# Minibinder substitutions against a bacterial metal-sensitive transcriptional regulator

A tyrosine touched by both helices of the starting binder marked this site on the target, a bacterial metal-sensitive transcriptional regulator. Around it lay a largely helical surface of hydrophobic and charged side chains.

Target sequence: MTTRTTPRSTNSPAKPAAASDPCACPVQGRRAVGVDPGIKAAVSRRLARIEGQIRGLEKMVDEERYCADVLVQISSVQEALRGVSRQLLENHLKHCATDAIRRGPESAEAMYGELLDLVYKHAR

Starting binder, 76 residues: SLEERIDDAFTERILNLLDDHIPKIGQVNFEAALKGPGASDEAKAETRAAKDRIRAEFDPKLKVAVDDHLYNRKNA

The predicted pose of the binder on its target:
């Protein structure tokens, strides 16, 4: 499931292909249009590392470690998550945007509009 | 292929624009957080204006990247 970008949000099983999202798989926890295997592997590896960092944070709190040290680790986790977000956006750009352009000018124009909206929502 | 390279360049260009933009927005958000939830309406307006200014810098670059990609694919 996580091999594509969205299992839990709006992936409807019988949603018609006429849904207004030109990049979308049928919505029932929407799935990615395409997945670069290298990006998937890198994201999975980074998320596993972040999981370990979070377990380390739990241990630091349990050990009553100095607050400043815990906050430094929280900052490290935040930076790691930002890297994951960047890789997921890279995959989206490579596959969703490219596929929309290949389908024709009307699809390309709609895709650019959605892409700009996504970029702005992500970078708020 | 040429199309693939054009698409890869577009992807890299968008990601580079975001890499430049996100820290600027992050700095504004950090400064707003230091003021806390009790910030004046004027301080909140200044935060919005700072973000608007950063977006106004970002928007033309994003538009050019999109326009260039469309042009390059049309001529590939």
């Amino acid at each position: 499931m996580t091999t594509r970008t969205t299992p839990r949000s709006t992936n409807s099983p019988a949603k018609p292909a006429a849904a207004s999202d030109p990049c979308a798989c049928p919505v029932q926890g929407r799935r990615a249009v395409g997945v670069d295997p290298g990006i998937k592997a890198a994201v999975s590896r980074r998320l596993a590392r972040i999981e370990g960092q979070i377990r380390g944070l739990e241990k630091m709190v349990d050990e009553e470690r100095y607050c400043a040290d815990v906050l430094v680790q929280i900052s490290s986790v935040q930076e790691a998550l930002r890297g994951v977000s960047r890789q997921l956006l890279e995959n989206h750009l490579k596959h969703c945007a490219t596929d929309a352009i290949r389908r024709g000018p009307e699809s390309a124009e709609a895709m650019y509009g959605e892409l700009l909206d996504l970029v702005y929502k992500h970078a708020r | 292929s040429l199309e693939e390279r054009i698409d890869d360049a577009f992807t890299e260009r968008i990601l580079n624009l975001l890499d430049d933009h996100i820290p600027k927005i992050g700095q504004v958000n950090f400064e707003a957080a230091l003021k806390g939830p009790g910030a004046s309406d004027e301080a909140k307006a200044e935060t919005r204006a700072a973000k608007d200014r950063i977006r106004a810098e970002f928007d033309p670059k994003l538009k050019v990247a999109v326009d260039d990609h469309l042009y390059n694919r049309k001529n590939a």

All structures came from models, and the effects on binding were predicted from those modelled interfaces rather than measured.

Binder helix 1 initially ran past target R86, L93 and T98, while helix 2 covered the tyrosine, Y112, along with target L116 and Y120. Each mutant was built on and compared with the current lead, meaning the best design up to that point.

## T11D, N16Q and I22E

On binder helix 1, T11 rested against target L93 and K94, N16 grazed R86, and I22 touched A123. The mutant bearing all three substitutions was predicted to underperform the starting design, which remained the lead.

It had no reliably modelled position on the target. Placing carboxylates beside nonpolar surface may have been costly, but no single substitution could be blamed.

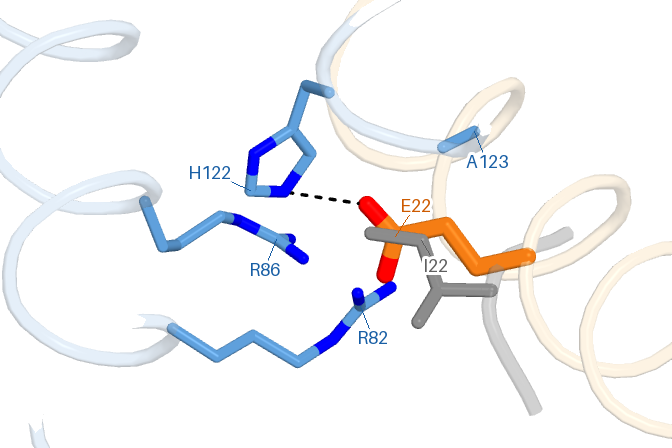
I22E with target R82, R86, H122 and A123, showing the old side chain in gray, the new one in orange and target residues in blue. Each close-up shows one of several predicted models, with close polar atoms joined by dashes; the discussion ignores those that don't recur across predictions.

## R55D

Binder R55, on helix 2, lay against target Y120. Upon R55D, the complex was predicted to form less readily, and the substitution was dropped.

The binding geometry was uncertain. Aspartate lacks the long aliphatic stem of arginine, so it plausibly offered the tyrosine ring less to lean on.

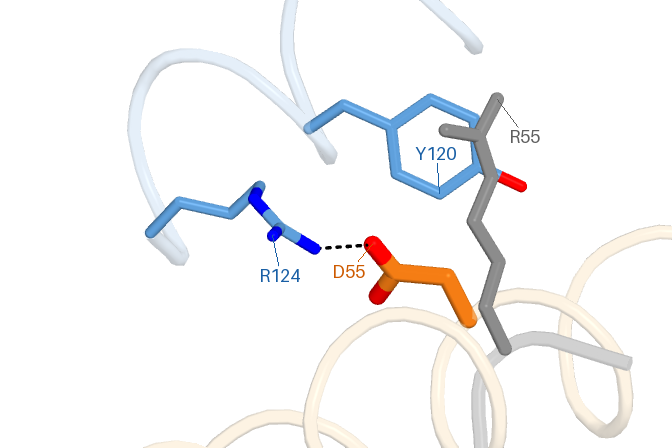
R55D beside target Y120 and R124.

## L15K

Binder L15, on helix 1, nestled among target R86, E90 and L93. Following L15K, the binder was expected to bind more weakly, so leucine stayed.

No dependable pose emerged. Although lysine could in principle pair with target E90, this spot probably called for nonpolar contact with L93 and the stems of its charged neighbors.

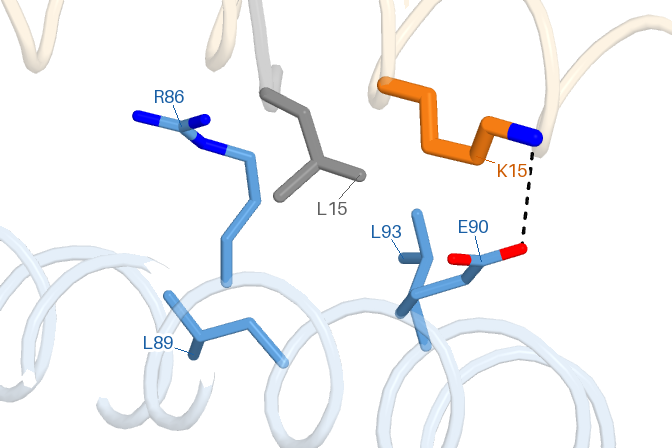
L15K among target R86, L89, E90 and L93.

## D19F

Binder D19, on helix 1, formed a salt bridge with target R86. All told, the D19F mutant bound more weakly in the predictions and was set aside.

Its contacts could not be assigned with confidence, but phenylalanine cannot form a salt bridge, and that loss was the likely cost.

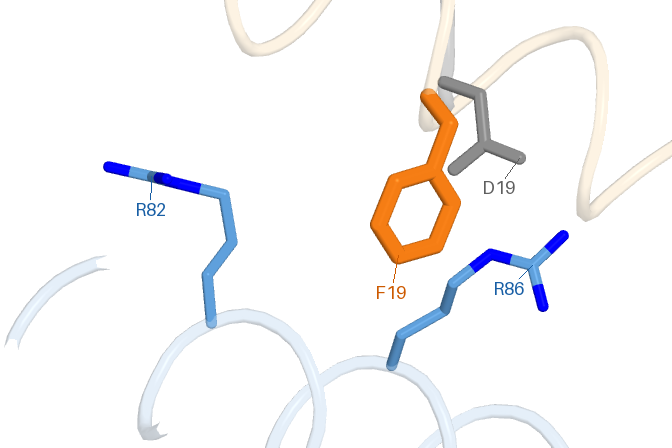
D19F near target R82 and R86, with the mutant laid onto the earlier design's pose.

## R73L

Binder R73, near the end of helix 2, held its positive charge close to that of target R102. Relative to the current lead, R73L appeared to favor complex formation greatly in the models, and it was carried forward.

The leucine settled against R102 and the binder shifted. Binder D7 gained a salt bridge with R102, F10 reached target I101, and I25 reached Y120. Some contacts were lost, including the hydrogen bond from binder H69 to target Y112. Replacing charge repulsion with nonpolar contact probably drove the gain.

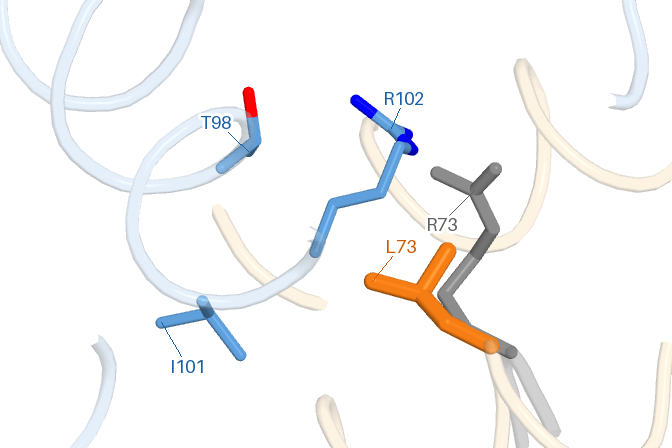
R73L with target T98, I101 and R102, the old binder laid onto the new pose.

## L15D

This substitution put an acid in place of the helix 1 leucine that had faced target R86, E90 and L93. Its predicted effect on binding was strongly unfavorable, and the lead was unchanged.

The mutant could not be placed reliably. Since lysine had also fared worse here, lost hydrophobic contact and partial burial of a charge offered a better explanation than repulsion from target E90 alone.

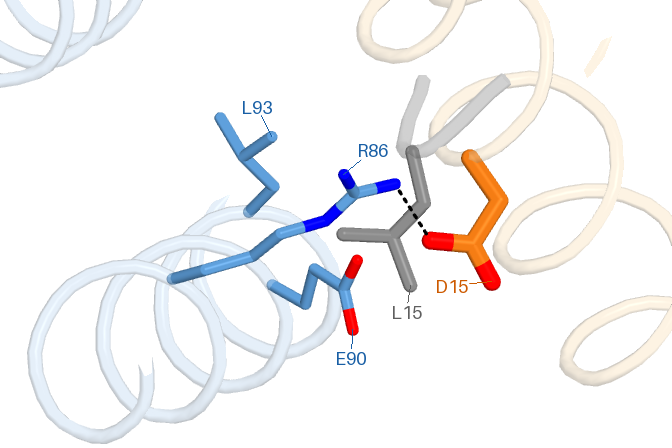
L15D facing target R86, E90 and L93.

## D7V

Binder D7, early in helix 1, touched target T98 and paired with R102. The binder bearing D7V outperformed the current lead in the predictions and took its place.

Valine leaned on target K94, while binder E3 took over the salt bridge to R102 and D8 formed one with K94. Contact with target E90 passed from binder L15 to T11. The position seemed to suit a nonpolar side chain, with neighboring acids supplying the charge pairing.

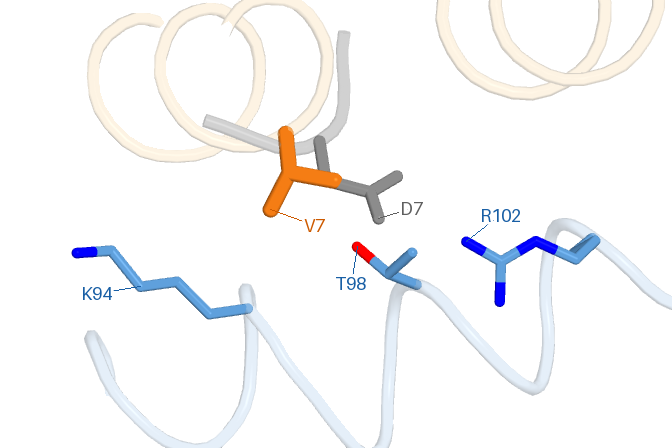
D7V with target K94, T98 and R102.

## T11D, V66M and L73Q

Binder T11 touched target E90, L93 and K94. On helix 2, V66 sat among target I101, A108 and Y112, and L73 met T98 and R102. With the three substitutions, the complex was predicted to form far less readily, and none was kept.

Modelling gave no trustworthy arrangement. Methionine might have crowded its niche, and glutamine might have weakened nonpolar contact. T11D had now appeared in two poorer mutants, which made it suspect, but it was not tested alone.

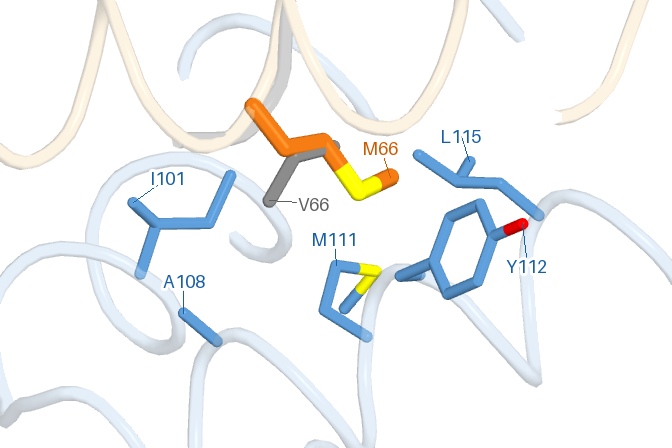
V66M among target I101, A108, M111, Y112 and L115, with the mutant laid onto the earlier design's pose.

## F10W, L18V and P23D

Along binder helix 1, F10 contacted target L93 and I101, L18 contacted V119, and P23 had no consistent partner. Following these substitutions, the binder was predicted to bind more strongly, and all three entered the lead.

Binder W10 additionally reached target A97, V18 added L89, and D23 formed a salt bridge with R82. Binder E12 also paired with target R86, and D19 gained a backbone hydrogen bond with R82, though D59 lost its hydrogen bond to Y120 and a backbone one with Y112. Broader hydrophobic contact, added charge pairing and removal of a proline from a helix could each have helped, but their shares could not be separated.

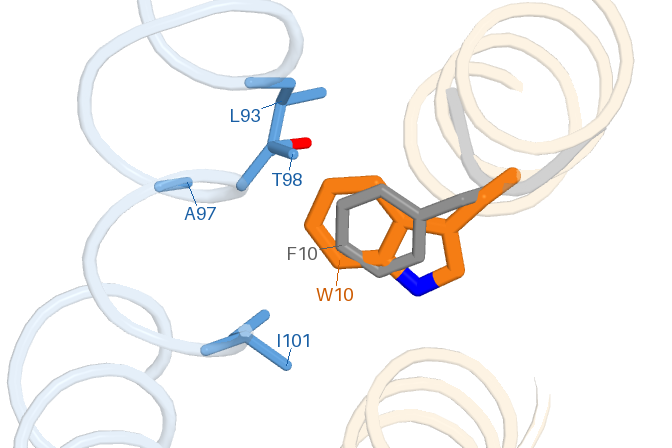
F10W beside target L93, A97, T98 and I101.

## I22L

Binder I22, on helix 1, lay against target R82 and H122. Overall, predicted binding of the I22L mutant was about the same, and isoleucine was retained.

Leucine kept both partners and also touched target A123, suggesting that either shape of hydrophobic side chain fitted here.

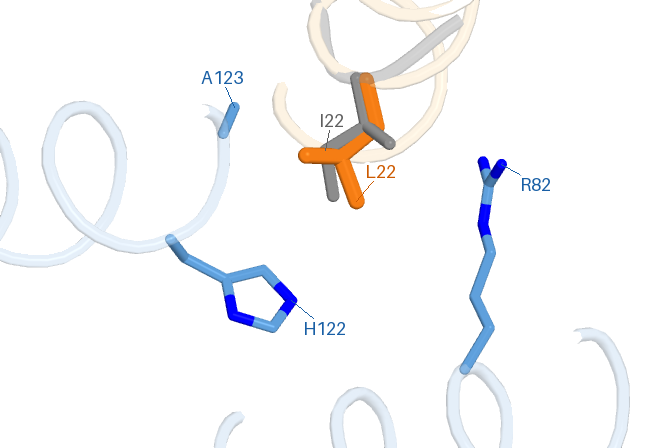
I22L with target R82, H122 and A123.

## D59I

Binder D59, on helix 2, hydrogen-bonded to target Y112 and touched L116. Compared with the current lead, D59I seemed to disfavor the modelled complex heavily and was rejected.

Isoleucine met target Y120 instead. The changes reached helix 1, where binder E3 and E12 lost their salt bridges and W10 traded target I101 for L115. The hydrogen bond to Y112 may have helped hold the whole binder in register.

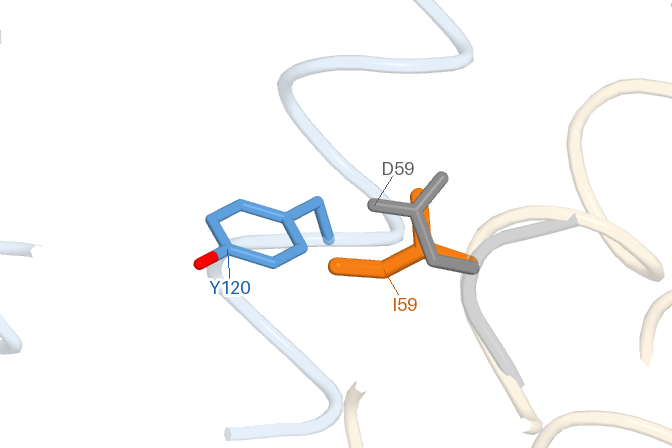
D59I near target Y120, with the old binder laid onto the new pose.

## H69V

Binder H69, on helix 2, made a hydrogen bond to target T98 and rested on I101. The computed effect of H69V on binding was unfavorable, so histidine stayed.

Valine only brushed target M111, while binder E3 lost its bridge to R102 and W10 left I101. A short nonpolar side chain apparently replaced neither the reach nor the hydrogen bonding of histidine.

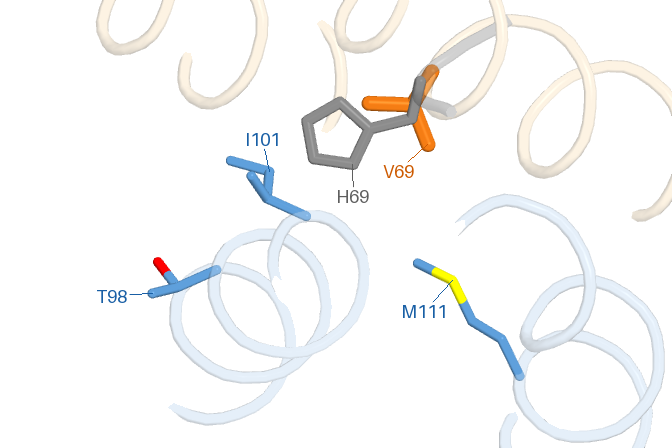
H69V with target T98, I101 and M111.

## L62I

Binder L62, on helix 2, fitted against target Y112, L115 and L116. The binder bearing L62I was predicted to perform much like the current lead and was not adopted.

Isoleucine kept Y112 and L116 but not L115. Binder D59 gained hydrogen bonds to the target's Y112 and Y120, while binder H21, R55 and F58 lost contacts with Y120. These changes may have roughly cancelled.

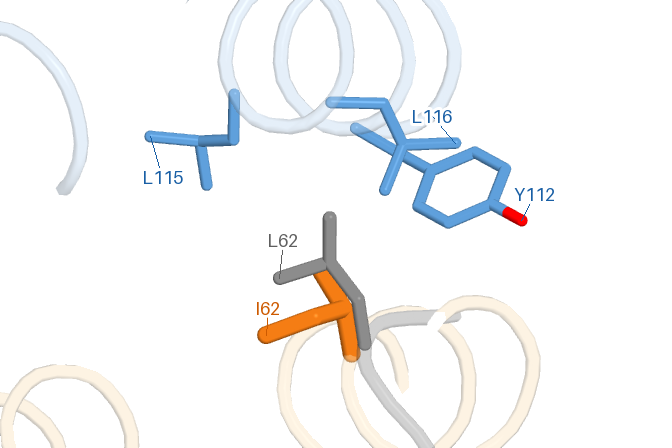
L62I against target Y112, L115 and L116.

## D23N

Binder D23, on helix 1, formed a salt bridge with target R82. Upon D23N, the complex was expected to form about as readily, and the lead kept aspartate.

Asparagine hydrogen-bonded to the same arginine, although binder D19 lost its backbone hydrogen bond there. A neutral polar partner seemed sufficient at position 23.

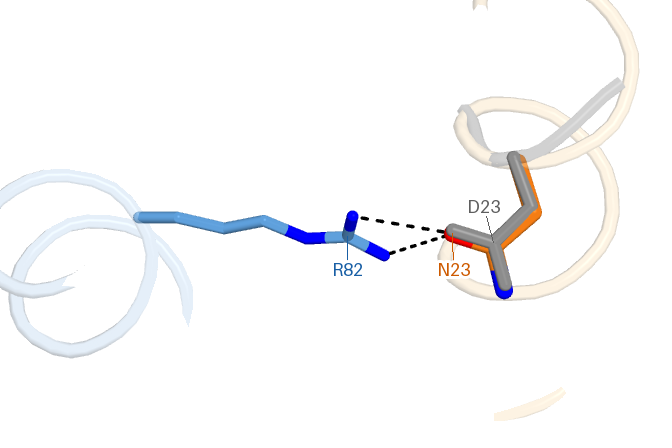
D23N beside target R82.

## K63V

Binder K63, on helix 2, paired with target E109 and lay along Y112. Following K63V, modelled binding was about as strong as before, and lysine was kept.

Valine preserved the tyrosine contact without the salt bridge. That ion pair probably contributed little, as is common where water competes for the charges.

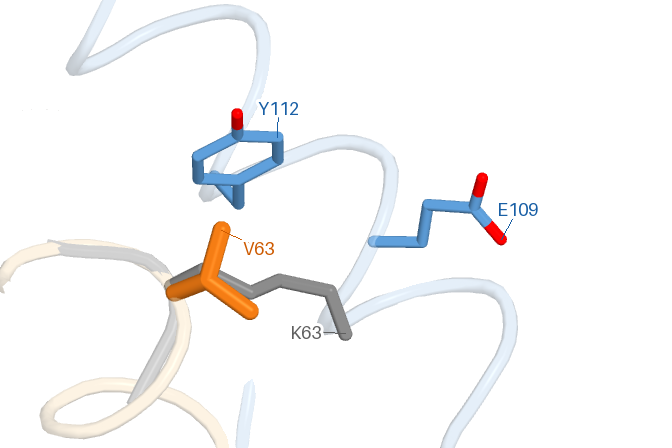
K63V with target E109 and Y112.

## R55L

Binder R55 now both rested on target Y120 and shared a backbone hydrogen bond with it. On balance, the R55L mutant was predicted to bind much as the current lead did, and it was not carried forward.

Leucine still contacted Y120. Binder H21 and F58 lost that tyrosine and I22 lost target H122, while I25 gained R124. Taken with R55D, this suggested that aliphatic bulk mattered more here than positive charge.

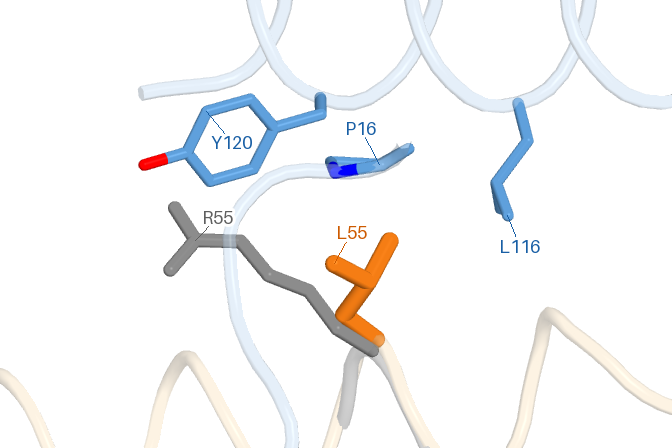
R55L with target P16, L116 and Y120, the old binder laid onto the new pose.

## D59L

Leucine replaced the helix 2 aspartate that hydrogen-bonded to target Y112 and touched L116. Relative to the current lead, D59L was predicted to disfavor complex formation sharply, and aspartate stayed.

Like isoleucine, leucine contacted target Y120, while binder W10 lost I101 and E12 lost its bridge to R86. Similar results from two differently branched side chains pointed to loss of the polar group as the likely cause.

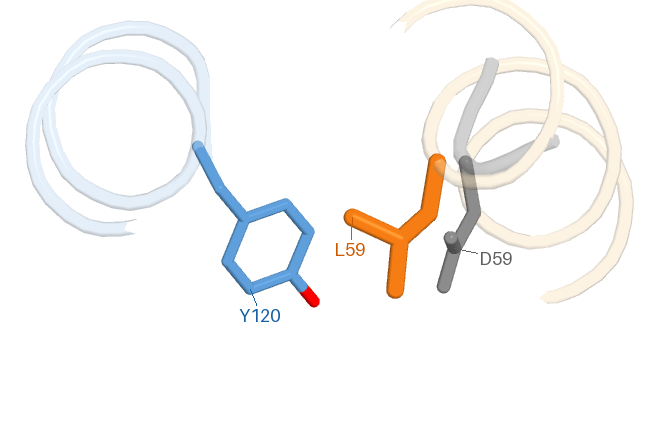
D59L near target Y120, with the old binder laid onto the new pose.

## The design carrying D7V, F10W, L18V, P23D and R73L

The best design overall combined these five substitutions. It ranked far above the start in predicted binding, and its interface was modelled with confidence.

Final sequence: SLEERIVDAWTERILNLVDDHIDKIGQVNFEAALKGPGASDEAKAETRAAKDRIRAEFDPKLKVAVDDHLYNLKNA

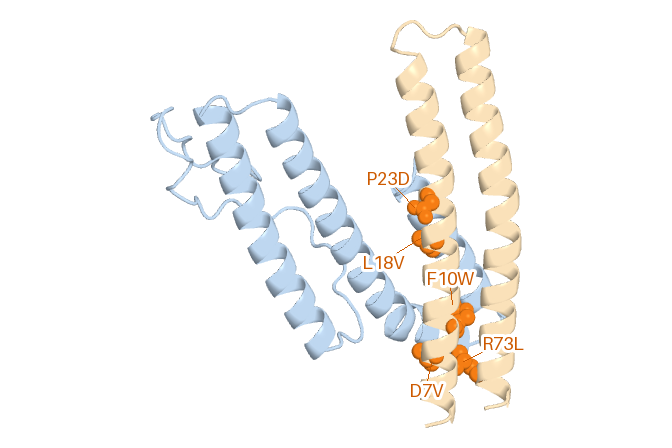
The whole final complex, with the target in pale blue, the binder in pale orange and side chains that differ from the start as orange spheres.

## What the predictions favored

On binder helix 1, the predictions favored a nonpolar face bordered by acids. Valine suited position 7, against target K94, and leucine suited position 15, against L89 and L93. Binder W10 and V18 extended that face, though they were tested only alongside P23D. Binder E3, D8, E12 and D19 met the target's basic residues, and position 23 accepted either aspartate or asparagine opposite R82.

On helix 2, they favored two polar anchors within an otherwise largely hydrophobic face: binder D59 to target Y112, and H69 to T98. Leucine was much preferred to arginine at position 73. There was latitude for isoleucine or leucine at binder positions 22 and 62, arginine or leucine at 55, and lysine or valine at 63.

The predictions argued against a positive charge beside target R102, either charge at binder position 15, phenylalanine at 19, aspartate at 55 and, less certainly, aspartate at 11. They also disfavored aliphatic replacements for the polar anchors, most severely at position 59.